Nanobody variants against ApaG

The starting design was a nanobody (VHH) modelled against Protein ApaG from Bdellovibrionota.

Target sequence: MNNLDFTYTEISSQVRVEVLPTFQIDRSDEENDYYFFSYEVSITNLGEYQCQLLNRYWTIKDGTGQVHNVRGKGVVGQQPKMAPGEEFSYTSSCPLETPTGNMRGKFEMVDHKGDKFWVTVPVFFLRRPETFH

Starting nanobody: QVQLVESGGGLVQPGGSLRLSCAASGIDFSINDMGWYRQAPGKQRELVARSGRDGRTYYADSVKGRFTISRDNDKSTVYLQMNSLKPEDTAVYYCNIDVEDGDQYITYESWGQGTQVTVSS

The two are predicted to dock like this:
């Protein structure tokens, strides 16, 4: 068992975002430079009113420095609504061609009045654990 | 929304064979990986076999040489041929797929409802 997993947290616009990335050795093919990372995202509405996630924006940087920008509607096919105090969690994955990289981004949210606002996703690192020496 | 339909489970005697299949529908995106997990009562779910887009396969040690995974990308279907079945293969078998979420660098999993495989005399 590996206890090197690390949770990244940021609060912005009264929404807490927590990210826990994990290297999935069973889904990787290191001989062919295929490194499969999963990440669990937990989004908690700390505000006084309902909000809804509309769109996500990611910046992905691999170990060579190559940058990929991704935008899309919702997360995992959903646009969750969160009442005050409610948490929504999901797991997504990011296959890379390098054993390290990072992601950062933001969610476009809408409040109970229909006004849009941004929620920051903390920079989190995707890293294959080194073997013990 | 992605839907997974598993079939091919059932009751079989030791030494017998079954072929599981899992058809995915409602997919607007490419499928990255497809595979099978199983869970016996009181045990943790375990990976049985997985087939990647690149043709790479993985098998748990307990099934190597007896089980064969294959996929038909045109039909978005994955198969598990199970030969030389043993009582310890008794479990609910779950189909799992990993689909691109609008971009090849973002994927997510979807799970089937499971199909029962029972190996007993």

Numbering is sequential along each chain and follows no antibody scheme. The nanobody sat mainly on the target's strands, using CDR3. Its Ile106 lay against target Trp58, Ile60 and Val70, and its Thr107 paired backbone to backbone with target Ser93. Binder Asp33, Asp98 and Glu109 formed salt bridges with target Arg27, and binder Asp101 formed one with target Arg56. In CDR2, Arg50 and Asp54 lay near target residues of like charge, Arg27 and Asp29 respectively. All structures and changes in binding here were computed, and none was measured.

1. Binder Asp98 to Leu, in CDR3, was computed against the starting design and came out negative for binding. Leucine kept the contact with target Phe36 but gave up the salt bridge to target Arg27. Binder Asp33 also lost its bridge to that arginine, and binder Asn32 its hydrogen bond to target Tyr34. Removing the charge seems to have unsettled the surrounding polar network.

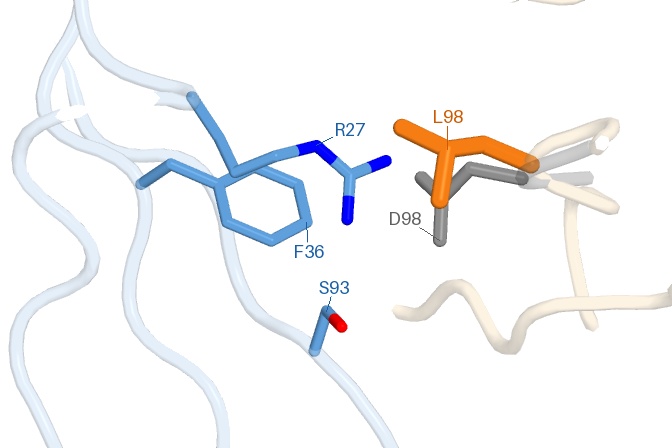
Asp98 to Leu, with the old side chain gray, the new one orange, and target Arg27, Phe36 and Ser93 blue. The close-ups each come from a single predicted structure, whose polar contacts are dashed; only those that persist from model to model count as bonds in the text.

2. Predicted binding after mutating binder Tyr108 to Glu, in CDR3, was much weaker. The tyrosine had rested against target Val76, whereas the variant could not be placed reliably. A carboxylate was presumably a poor substitute for an aromatic ring beside that nonpolar side chain.

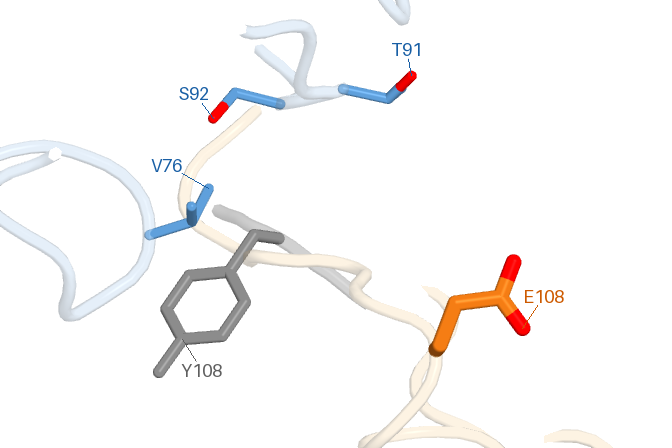
Tyr108 to Glu, laid onto the earlier design's pose, with target Val76, Thr91 and Ser92.

3. Introducing Asp103 to Phe in the binder's CDR3 brought a steep decline in computed binding. Aspartate had touched target Val70, and with phenylalanine no dependable pose emerged. Although a hydrophobic ring can suit a valine neighbour, this one may have been too bulky for the position.

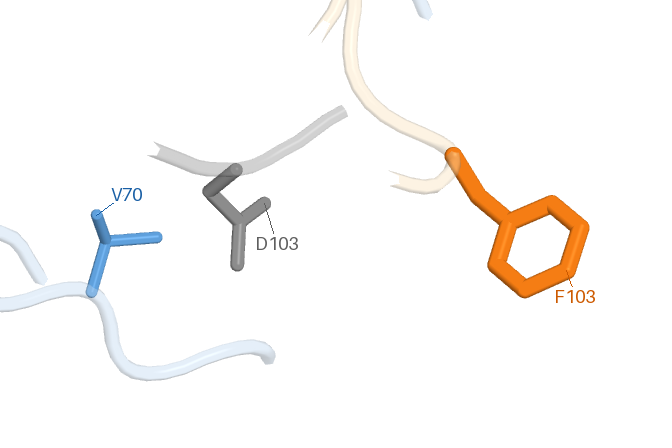
Asp103 to Phe, overlaid on the earlier design's pose, beside target Val70.

4. For the binder Asp103 to Ser variant, predicted binding improved. Serine lay against target Val70 just as aspartate had, so the contacts did not explain the gain. A small, neutral side chain may be easier to accommodate there than a charged or large one. This variant became the incumbent, and Ser103 was carried forward.

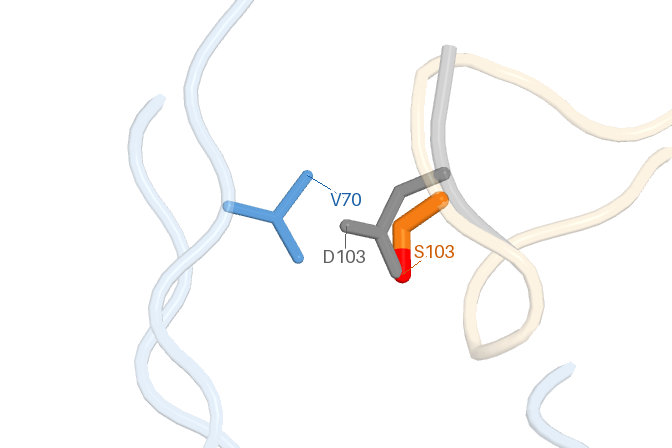
Asp103 to Ser beside target Val70.

5. The variant with binder Asp101 to Gln, in CDR3, was predicted to bind far worse than the incumbent. Aspartate had held target Arg56 through both a salt bridge and a backbone hydrogen bond. Glutamine can hydrogen bond but has no charge, which may be why the model found no convincing placement.

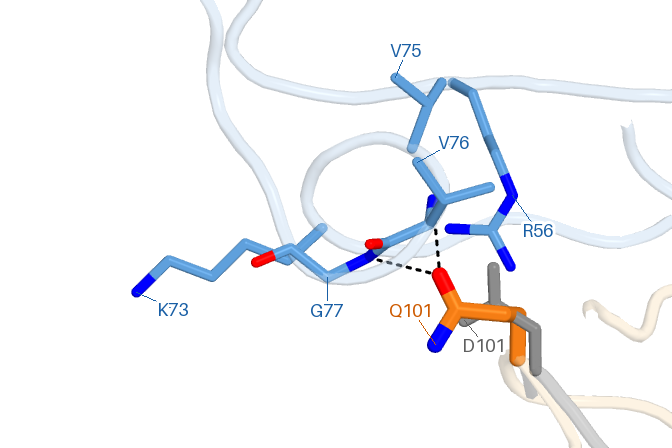
Asp101 to Gln, with target Arg56, Lys73, Val75, Val76 and Gly77.

6. Computed against the incumbent, binder Thr107 to Ser, in CDR3, was strongly negative for binding. The backbone pairing with target Ser93 survived, but the incumbent's contact with target Pro95 did not. Binder Tyr105 picked up target Val70, while binder Asn32 lost its hydrogen bond to target Tyr34 and binder Arg56 came away from target Asp29. Threonine's methyl group, which serine lacks, probably helped seat the loop.

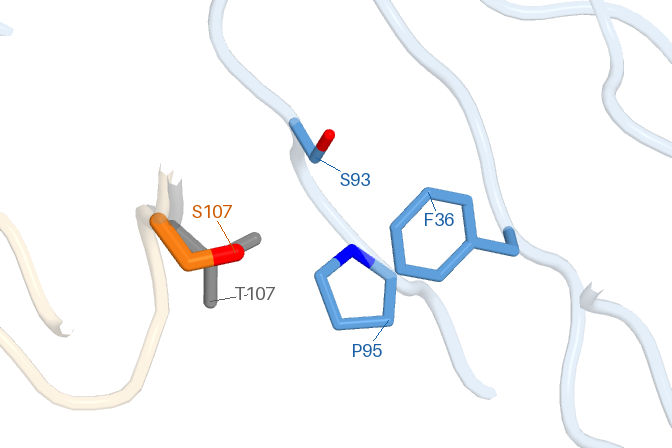
Thr107 to Ser, with target Phe36, Ser93 and Pro95.

7. Modelled binding after binder Tyr105 to Ser, in CDR3, was far weaker. Tyrosine had leaned on target His68, whereas serine only grazed that residue and the surrounding surface. Packing was also lost between binder Thr107 and target Pro95, and between binder Arg56 and target Tyr34. Serine was apparently too short to stand in for the ring.

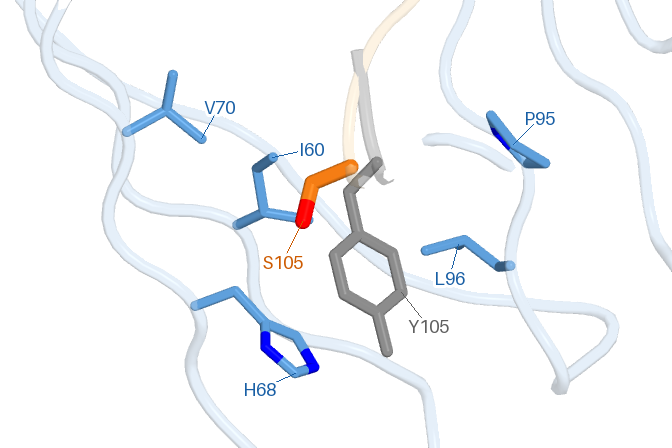
Tyr105 to Ser, with target Ile60, His68, Val70, Pro95 and Leu96.

8. Introducing binder Asp101 to Val gave a large drop in predicted binding. No trustworthy pose remained. Valine cannot form the salt bridge that aspartate had made with target Arg56, so the result suggested, as glutamine had, that the negative charge mattered.

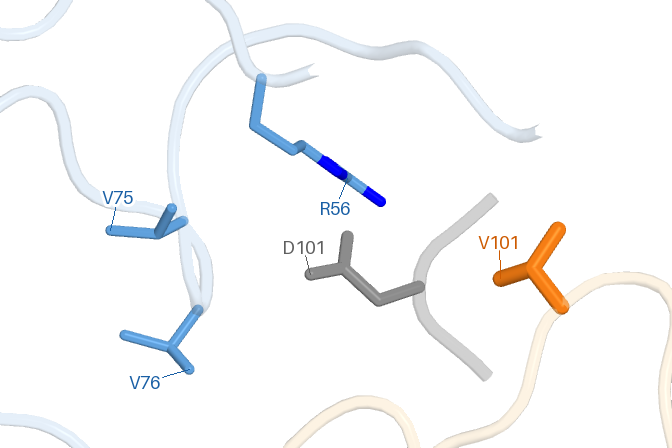
Asp101 to Val, laid onto the earlier design's pose, with target Arg56, Val75 and Val76.

9. For the binder Thr107 to Leu variant, computed binding deteriorated sharply. Threonine had paired with target Ser93 and touched target Pro95, but the leucine variant had no well-defined position on the target. With both a smaller and a larger replacement faring badly, the site appeared to prefer threonine's compact, beta-branched shape, which suits an extended backbone.

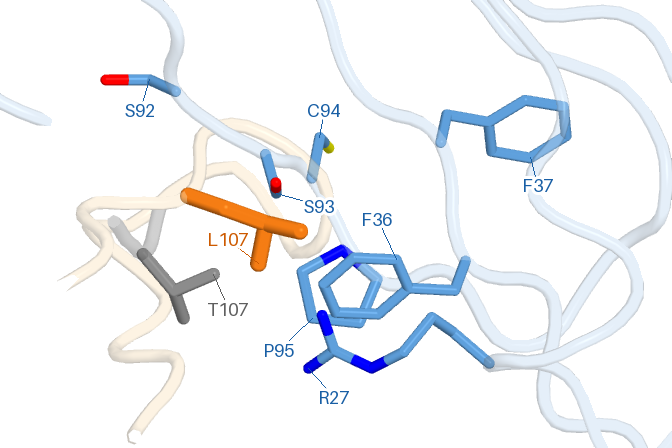
Thr107 to Leu, overlaid on the earlier design's pose, with target residues including Phe36, Ser92, Ser93 and Pro95.

10. The binder Tyr105 to Thr variant was expected to bind much worse than the incumbent. The ring that had met target His68 was gone, and the complex could not be modelled with confidence. As with serine, keeping a hydroxyl apparently did not compensate for losing tyrosine's reach and flat surface.

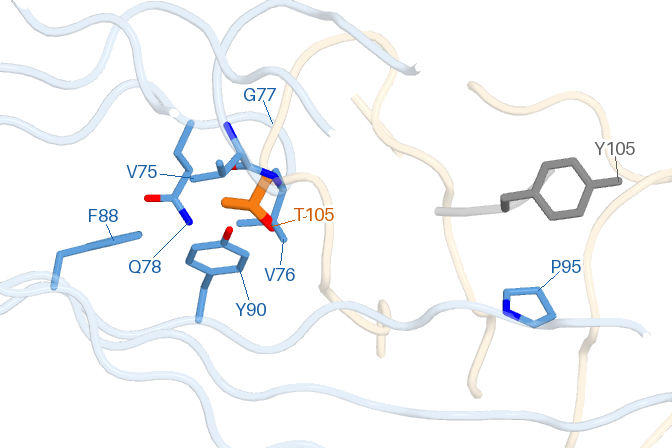
Tyr105 to Thr, laid onto the earlier design's pose, with target residues including Val76, Phe88, Tyr90 and Pro95.

11. Binder Glu109 to Lys, in CDR3, was computed to be strongly negative for binding relative to the incumbent. Glutamate had formed a salt bridge with target Arg27, and the lysine variant yielded no reliable arrangement. Reversing the charge likely turned an attraction into a repulsion.

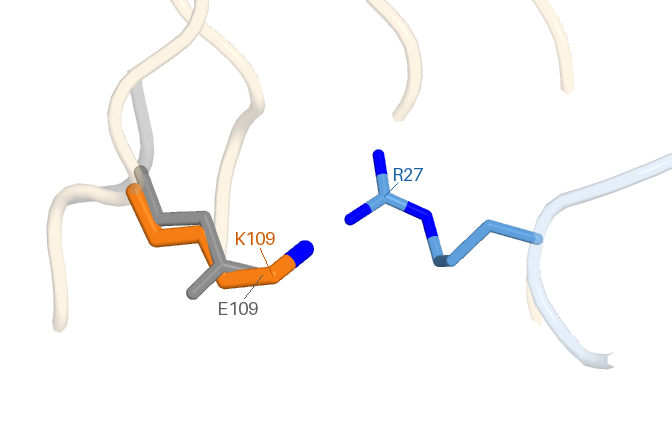
Glu109 to Lys, superimposed on the earlier design's pose, beside target Arg27.

12. Predicted binding after binder Asp101 to Arg was much weaker. The nanobody adopted a different pose, in which the new arginine merely brushed target Gln24 and made neither of aspartate's bonds to target Arg56. Neutral, hydrophobic and positive replacements had all fared badly, consistent with a need for an acid opposite that target residue.

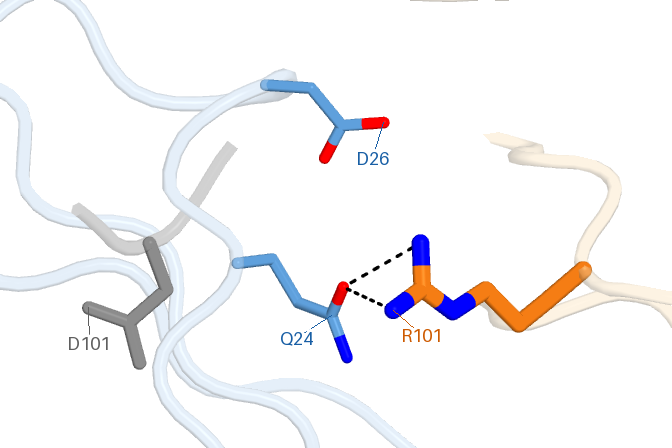
Asp101 to Arg, with the old binder laid onto the new pose, near target Gln24 and Asp26.

13. Introducing binder Ser103 to Trp produced a large decline in modelled binding. Serine had fitted against target Val70, while the tryptophan variant's placement was uncertain. This echoed the phenylalanine result and supported the inference that the position tolerates little bulk.

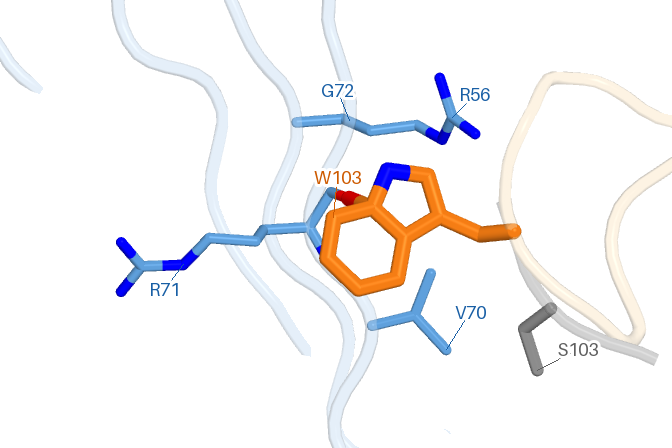
Ser103 to Trp, with target Arg56, Val70, Arg71 and Gly72.

14. For the variant with binder Asp54 to Thr, in CDR2, predicted binding improved. Aspartate had made no consistent contact in the incumbent. Threonine hydrogen bonded to target Asp29 and nestled against target Asp29, Asn32 and Tyr34. Binder Arg53 gained contact with that tyrosine, while binder Arg56 left it and bonded to the backbone of target Ser28. Exchanging a negative charge for a hydroxyl plausibly let CDR2 approach this acidic loop. The variant, carrying Thr54 and Ser103, became the incumbent.

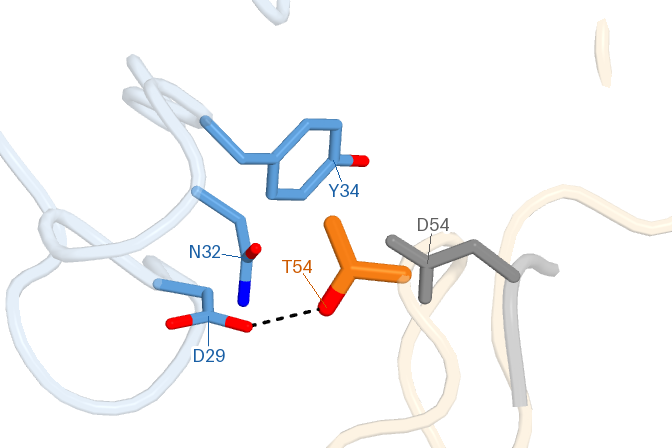
Asp54 to Thr, with the old binder laid onto the new pose, near target Asp29, Asn32 and Tyr34.

15. The variant with binder Gly52 to Leu, in CDR2, was predicted to bind better than the incumbent. Glycine had no lasting contact, whereas leucine reached target Arg27, Ser28 and Tyr34. Binder Asp33 traded its salt bridge with target Arg27 for packing and a hydrogen bond with target Tyr34, to which binder Arg53 also gained a hydrogen bond. Leucine probably filled space that glycine had left open, and the mutation was kept.

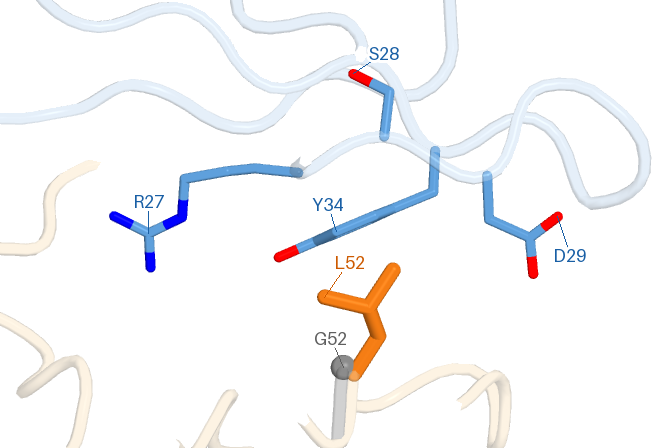
Gly52 to Leu, with target Arg27, Ser28, Asp29 and Tyr34.

The best design overall combined Gly52 to Leu, Asp54 to Thr and Asp103 to Ser. Its predicted binding was far better than the starting design's, and its interface was modelled with confidence.

Final nanobody: QVQLVESGGGLVQPGGSLRLSCAASGIDFSINDMGWYRQAPGKQRELVARSLRTGRTYYADSVKGRFTISRDNDKSTVYLQMNSLKPEDTAVYYCNIDVEDGSQYITYESWGQGTQVTVSS

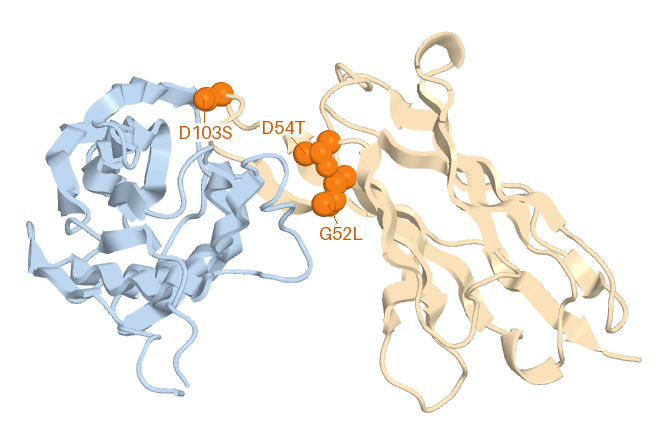
The whole final complex, with the target pale blue, the binder pale orange, and the side chains that differ from the start as orange spheres.

Against this target, the predictions favored a CDR3 that paired with the strand at target Ser93 and covered the nearby side chains. On the binder, that meant threonine at 107, aromatic rings at 105 and 108 against target His68 and Val76, and a small, neutral residue at 103. Binder Ile106 supplied hydrophobic packing, though it was never varied. Acids were preferred at binder positions 98 and 109, facing target Arg27, and at 101, facing target Arg56. In CDR2, the predictions favored a nonpolar side chain at 52 and a neutral hydrogen-bond donor at 54, engaging the target from Arg27 to Tyr34. They disfavored removing or reversing the salt-bridging CDR3 charges, replacing either of those tyrosines with a smaller polar residue, resizing Thr107, and placing a large ring at 103.